The target is a tail protein from Alphaproteobacteria, possibly a single domain of it: MITPGRLDLTVQRWSPFDYTIQLPVGIDFTGATAAMQARLYRDAPGEPILSLVNASSAGQGLSFTTETTDDIATSFLRIRINETTAEAILLNAGKAGADVVLAYDIHITGGGFAKTRWYEGALIVRAGATQ

The starting binder is a 122-residue nanobody: QVQLQESGGGSVQAGGSLKLSCAASGRIFGDYSMGWFRQAPGQDREFVATIDEFGVTIYADSVKGRFTISRDNAKNTGYLQMNSLKPEDTAVYYCAAVEVLRSSSTKGLVYWGQGTQVTVSS

Here is the predicted structure of the unmutated complex.
Amino acid sequence: MITPGRLDLTVQRWSPFDYTIQLPVGIDFTGATAAMQARLYRDAPGEPILSLVNASSAGQGLSFTTETTDDIATSFLRIRINETTAEAILLNAGKAGADVVLAYDIHITGGGFAKTRWYEGALIVRAGATQ
Amino acid sequence: QVQLQESGGGSVQAGGSLKLSCAASGRIFGDYSMGWFRQAPGQDREFVATIDEFGVTIYADSVKGRFTISRDNAKNTGYLQMNSLKPEDTAVYYCAAVEVLRSSSTKGLVYWGQGTQVTVSS
């Protein structure tokens, strides 16, 4: 029984994005798989504007680490977006100089669960001055 | 440093209800992911329920539909509402909290309460 978490994320164009979600305590997500997509709106057809899958912790994508302390597993989901990917998201898909607001969610398979939506929210892509 | 204190345990008849509380104190600079675990004599510690800072809730199959985890962030307190209690629910119940770390690969710290006894008589 999973109630998806609400988490809005902000990606600053012209810089890499690196964010880590601490997954619910006591569940071991070692070996889990995940997918994250962002689209103009929920169920928008065609290719997603952003699509992330499992990757090494140093690469763009989704990676899991797990720590066990006092026999309690705590897993972490790291979300990395390279600056080149962030730069490629076109700001003029909306008004010039305005934030581009995308809908995203994250599916995770693992920790004893089938593929499920674990997190959802807005992915806010902000324009910058320094490039 | 976070310190956890459980309360609300006790003895009830089968079919009864109890509400456990887990109060966090000390210097709290961020939110915590919180969980409840239980241990009966001679048994391994068993996961019961967890709730993260974003509202994700997970329950062990043995308690689904009977137990409800919640939290009040203004009070830094987590709760476990236990309904339709069974003798099999008899255990020491522990709360745990893990500090939420953002934009970091640094490990979180796990804090434990000292436990509260729940006894369900048939």

Both chains are numbered sequentially, without an antibody numbering scheme. Every structure and binding effect here is computed rather than measured.

The site combines strands and loops. The nanobody's CDR2 covers a largely hydrophobic target patch around Leu7, Pro24, Trp118 and Tyr119. CDR1 meets target Val25, while CDR3 and the framework reach target Tyr19, Gln22 and the stretch from Glu67 to Ile72. Each candidate makes swaps in the parent, the best binder so far.

## Candidate 1

Which binds more strongly, D52L or the parent?

Prediction: The parent. Its CDR2 Asp52 packs against target Pro24 and hydrogen-bonds to Tyr119. Leucine cannot make that bond, a plausible reason for the loss, though the variant's pose is uncertain.

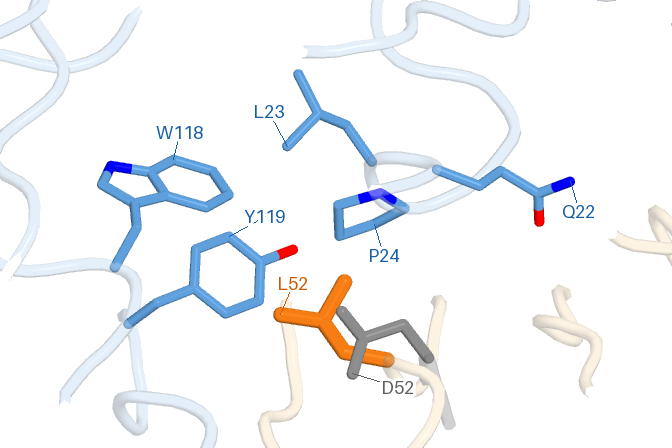
D52L overlaid on the parent's pose near target Pro24 and Tyr119, with the old side chain gray, the new one orange and target residues blue. Only one of the repeated predictions is pictured each time, with dashes for its possible hydrogen bonds; some don't hold up in repeat predictions, and the text doesn't count them.

## Candidate 2

Does V98L retain less affinity than the parent?

Prediction: Yes, it retains less. Val98 in CDR3 rests against target Val25. Leucine is also hydrophobic but may fit differently; no reliable pose shows how.

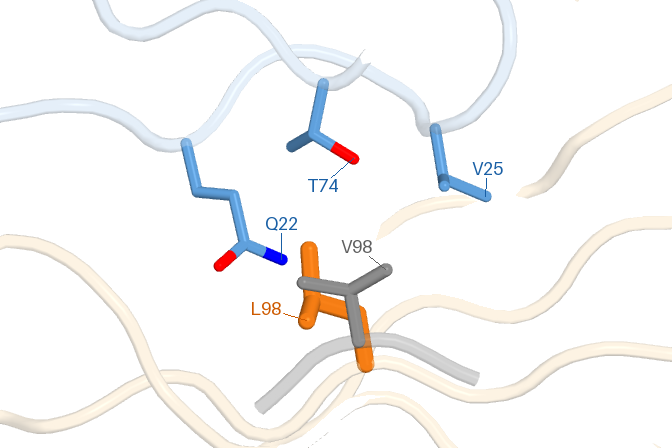
V98L beside target Gln22, Val25 and Thr74.

## Candidate 3

After G55S/T57P/S103Y, does binding go down?

Prediction: Yes, it goes down. The original CDR2 and CDR3 residues only graze the target, and the variant cannot be placed reliably, so contacts offer no explanation.

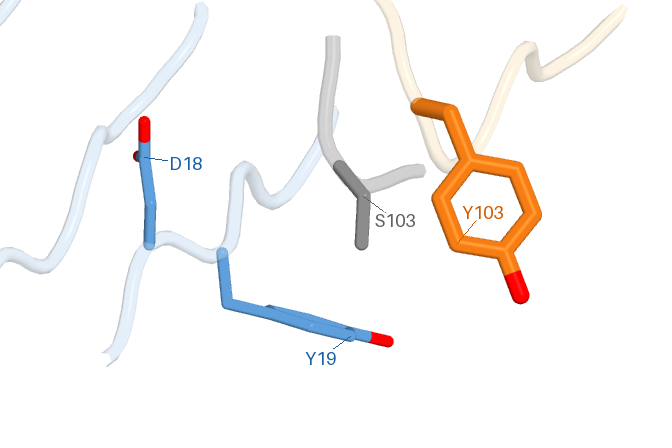
S103Y near target Asp18 and Tyr19.

## Candidate 4

Which way does S33N/D52L/V98M shift affinity?

Prediction: Downward. Ser33 in CDR1 hydrogen-bonds to the backbone of target Val25, where Val98 also packs. The new pose is unclear, and D52L already loses alone, so the other swaps cannot be judged.

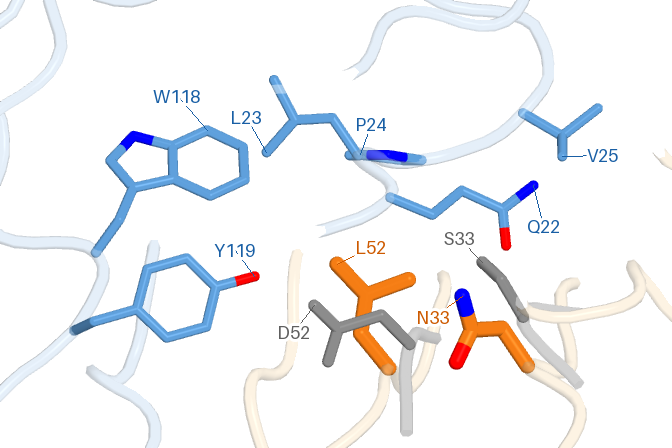
D52L and S33N around target Pro24, Val25 and Tyr119.

## Candidate 5

Would I regret ordering F54S/V56S?

Prediction: Probably; binding gets worse. In CDR2, Phe54 covers target Gly5, Leu7 and Tyr119, while Val56 covers Pro24, Trp118 and Tyr119. No dependable pose emerges, but two small polar serines likely leave this patch poorly covered.

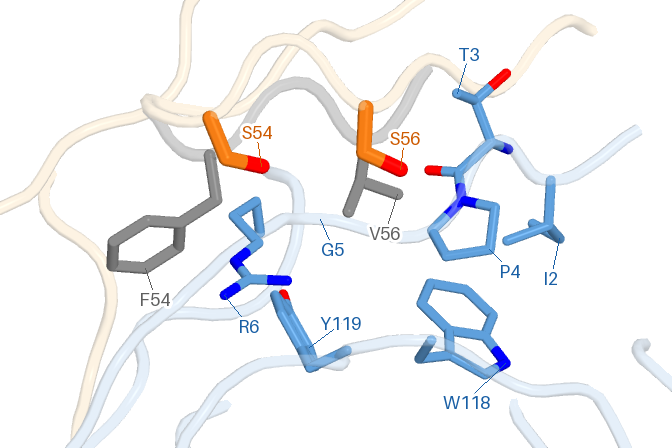
F54S/V56S overlaid on the parent's pose near target Gly5, Trp118 and Tyr119.

## Candidate 6

How does G55E/L101H/R102W rank against the parent?

Prediction: The parent binds more strongly. Of the three original residues, only CDR3's Arg102 engages firmly, packing and hydrogen-bonding with target Tyr19. With the new pose unresolved, no single swap can be blamed.

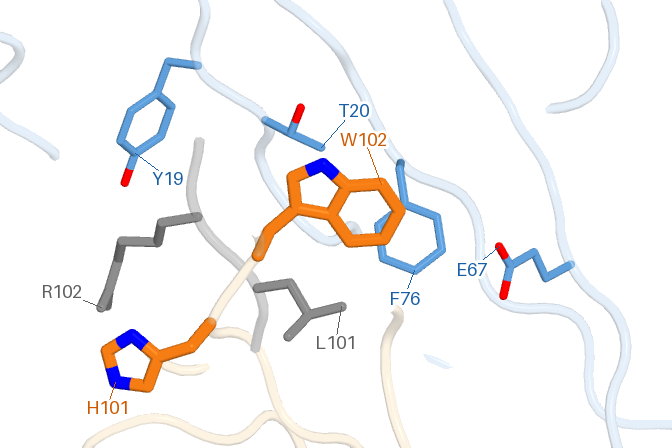
R102W and L101H near target Tyr19, Thr20 and Phe76.

## Candidate 7

Does T57V/R102G hold less affinity than the parent?

Prediction: No, it holds far more. Thr57 only brushes the target's N-terminus, whereas Val57 packs on target Thr3 and pairs backbones with it. Gly102 gives up arginine's contacts with target Tyr19, but binder Ser103 now packs there and bonds to the backbone of target Thr20. Glycine's flexibility may let CDR3 resettle, though neither swap is tested alone. This becomes the parent.

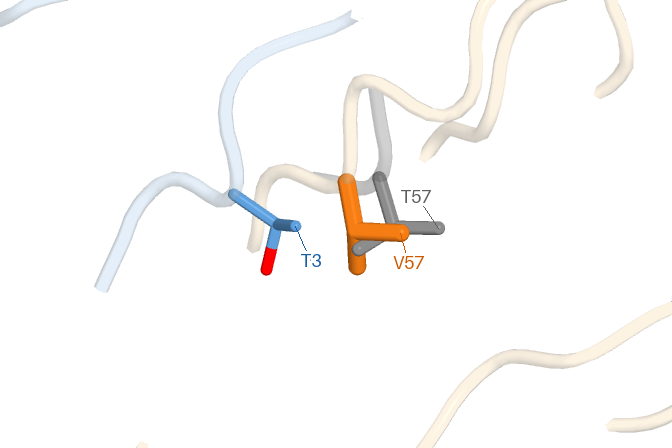
T57V beside target Thr3.

## Candidate 8

Does binding fall after S33Y/V56S/L101W?

Prediction: Yes, sharply, and no trustworthy pose remains. Tyrosine may crowd the spot where Ser33 bonds to target Val25, and serine may weaken Val56's hydrophobic packing. The parent's Leu101 hardly reaches the target.

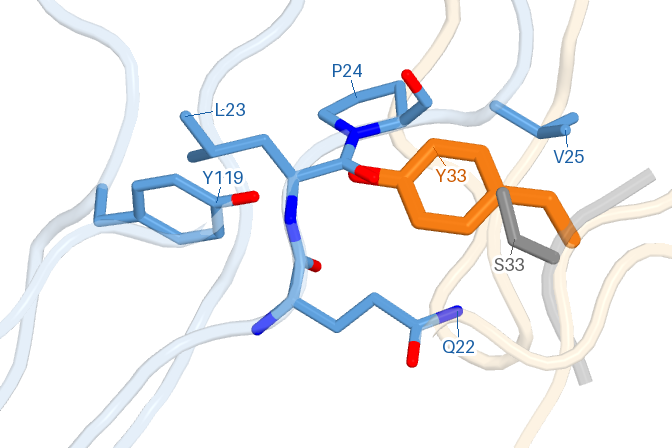
S33Y overlaid on the parent's pose near target Gln22, Pro24 and Val25.

## Candidate 9

In which direction does E53Y/E99P/G108A move affinity?

Prediction: Upward. CDR3's Gly108 has no steady contact, but Ala108 packs on target Glu67 and Thr74, and its backbone bonds to Glu67 and Thr69. Framework Arg45 also engages target Asp70 and Ile72, although the backbone bonds from binder Val57 and Ser103 disappear.

Binder position 53 still lacks steady contact, and 99 still only skims target Gln22. Proline and alanine may stiffen CDR3 usefully, but the credit belongs to the set. All three swaps carry forward.

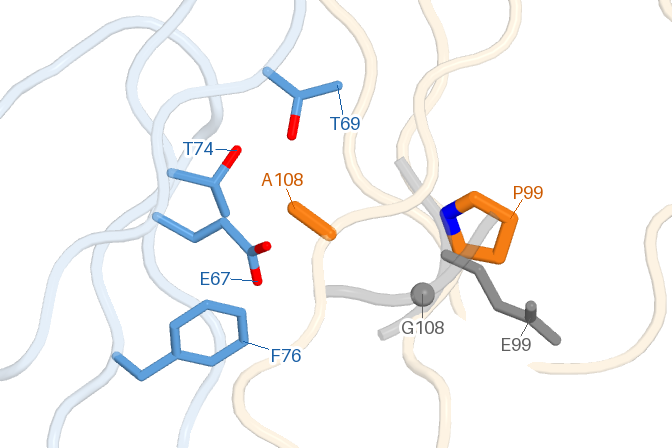
G108A and E99P near target Glu67, Thr69 and Thr74, with the parent overlaid on the new pose.

## Candidate 10

Is D52F/F54A/V98Y an order I'd regret?

Prediction: Probably; binding gets much worse. The swaps remove Asp52's means of bonding to target Tyr119, strip Phe54's ring and add bulk beside target Val25. Any could matter, and the pose is too uncertain to say which.

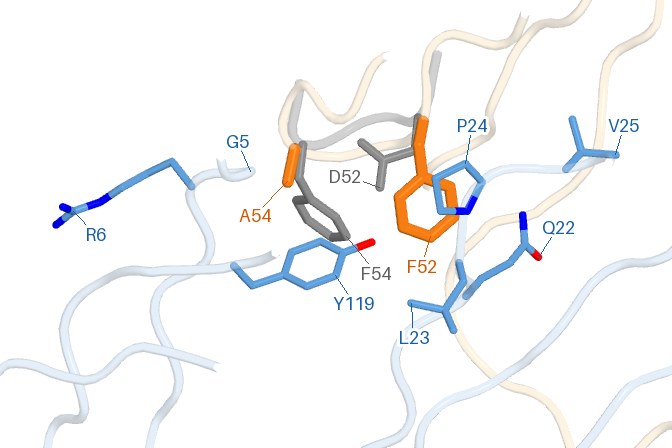
F54A and D52F overlaid on the parent's pose near target Arg6, Pro24 and Tyr119.

## Candidate 11

Which is the stronger binder, S33N/V57P/V100L or the parent?

Prediction: The parent, by a wide margin. Its Ser33 bonds to target Val25, its Val100 packs on Gln22, and its Val57 just brushes Ile2. Larger side chains or proline's rigid backbone may disturb the fit, but the variant has no settled pose to inspect.

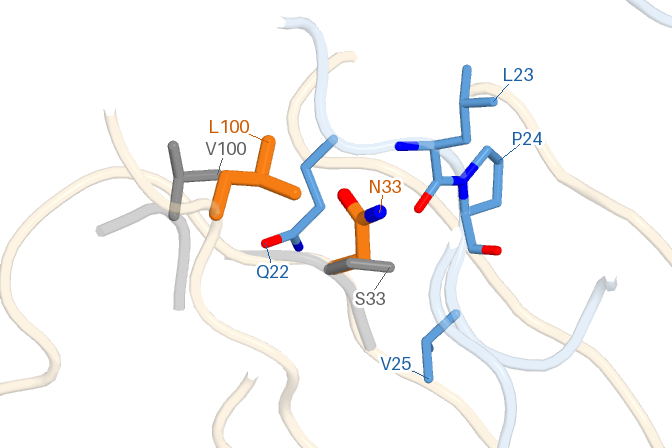
S33N and V100L overlaid on the parent's pose near target Gln22 and Val25.

## Candidate 12

Does V56M retain less affinity than the parent?

Prediction: Yes, far less. Methionine keeps valine's contacts with target Pro24, Trp118 and Tyr119, and adds Ile2. However, binder Ser33 loses hold of target Val25, and binder Arg45 loses its bond to target Asp70. The longer side chain may nudge the whole nanobody out of place.

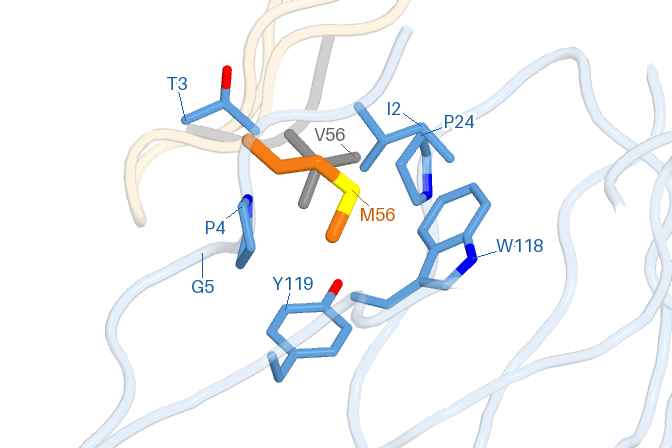
V56M among target Ile2, Pro24, Trp118 and Tyr119.

## Candidate 13

After V98F/P99N/S105A, does binding drop?

Prediction: Yes, steeply. The parent's Val98 packs on target Gln22 and Val25, while its Pro99 and Ser105 make only glancing contact. A rigid ring at 98 or a looser CDR3 could be responsible; the new pose is undetermined.

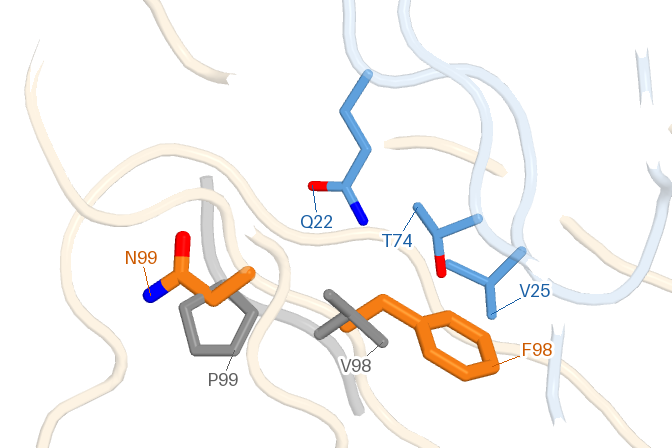
V98F and P99N near target Gln22, Val25 and Thr74.

## Candidate 14

Which way does S103V/T106G push affinity?

Prediction: Downward. In CDR3, Ser103 packs on target Tyr19 and pairs backbones with Thr20, while Thr106 packs on Phe76. Their replacements scarcely reach the target. New bonds from binder Asp31 and Ser33 to target Tyr19 and Gln22 apparently fail to compensate, and Ser33 loses its bond to target Val25.

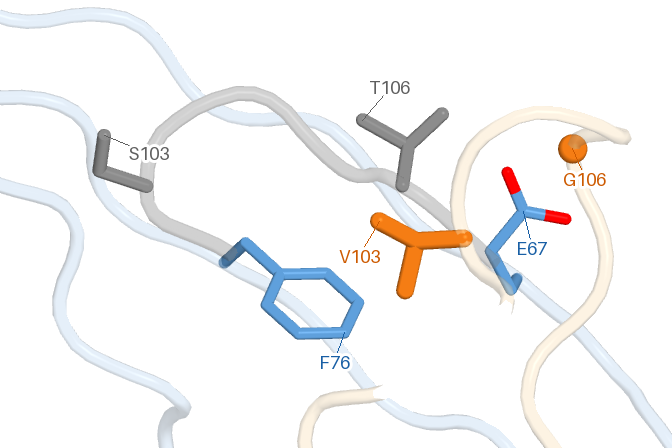
S103V/T106G near target Glu67 and Phe76, with the parent overlaid on the new pose.

## Candidate 15

Would I regret ordering V98R?

Prediction: No, it improves binding. Arginine keeps valine's backbone bond to target Gln22 but trades packing on Gln22 and Val25 for a salt bridge with Glu67 and hydrogen bonds to Thr69 and Thr74. Binder Asp31 and Ser33 also gain bonds, while Val100 and Ser103 lose contacts.

Leucine, methionine, tyrosine and phenylalanine at 98 all appear in weaker candidates, though only leucine is tested alone. The gain therefore probably comes from a positive charge reaching polar partners, rather than from size. This becomes the parent.

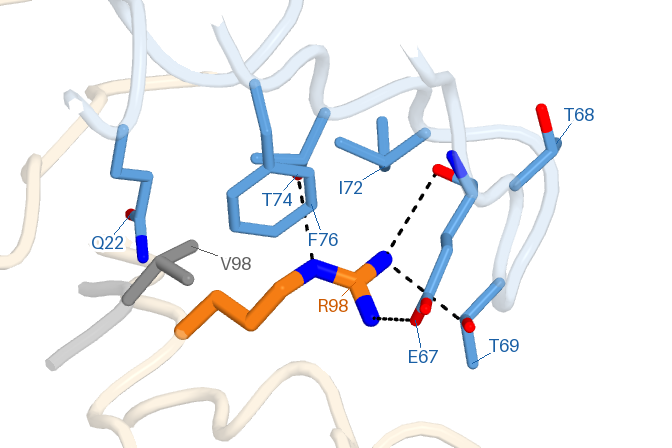
V98R among target Gln22, Glu67, Thr69 and Thr74.

## Candidate 16

How does D31F/Y32G/F54L compare with the parent?

Prediction: The parent binds far more strongly. In CDR1, Phe31 loses aspartate's bond to target Tyr19, while position 32 remains peripheral. Leu54 keeps most of phenylalanine's contacts but stops packing on target Arg6. Either loss may contribute.

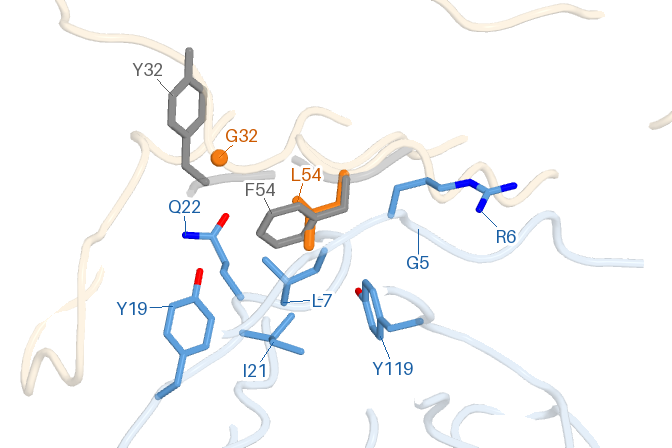
F54L and Y32G near target Arg6, Leu7, Gln22 and Tyr119.

## Candidate 17

Does F54M keep less affinity than the parent?

Prediction: Yes, far less. Methionine preserves the backbone bond to target Arg6 but, like leucine, no longer packs against it. Binder Asp31 and Ser33 also lose bonds to target Tyr19, Gln22 and Leu23. The flat ring seems to seat the binder in a way a flexible chain cannot.

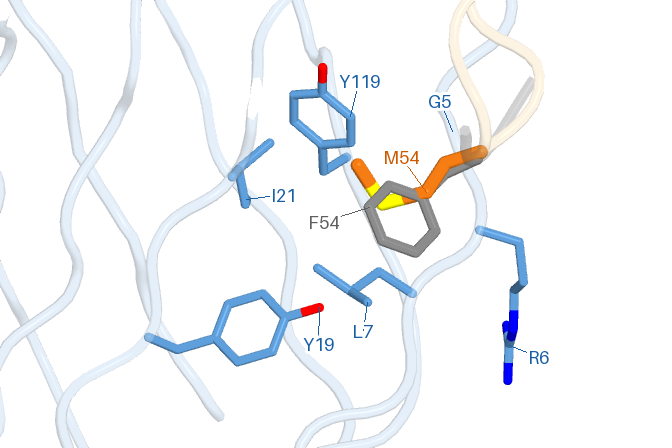
F54M beside target Gly5, Arg6, Leu7 and Tyr119.

## What the target wants

The best design is candidate 15, carrying E53Y/T57V/V98R/E99P/R102G/G108A and predicted to bind far better than the start: QVQLQESGGGSVQAGGSLKLSCAASGRIFGDYSMGWFRQAPGQDREFVATIDYFGVVIYADSVKGRFTISRDNAKNTGYLQMNSLKPEDTAVYYCAARPVLGSSSTKALVYWGQGTQVTVSS

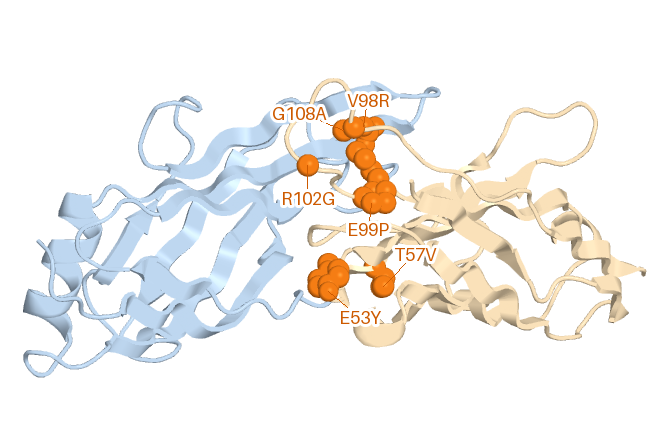
The final complex, with the target pale blue, the binder pale orange and side chains that differ from the start as orange spheres.

The predictions favor preserving the CDR2 core: aromatic Phe54 over target Gly5 through Leu7, compact Val56 against Pro24 and Trp118, and Asp52 bonding to Tyr119. Binder Thr50, Ile58 and Phe47 extend this contact across target Pro24, Val25 and Ile27. Small, polar Ser33 appears well suited to the target's backbone at Leu23 and Val25.

On the other flank, they favor long, positively charged Arg98 reaching target Glu67, Thr69 and Thr74, with framework Phe37, Arg45 and Trp112 around target Asp70 and Ile72. The other five retained swaps earn their support only in groups.

They argue against leucine at binder position 52 or 98 and methionine at 54 or 56. Combinations that shrink 54 or 56, enlarge 33, put proline at 57 or place a ring at 98 also fare poorly. Even a swap that adds a local contact can lower predicted affinity, so check what it costs elsewhere in the interface.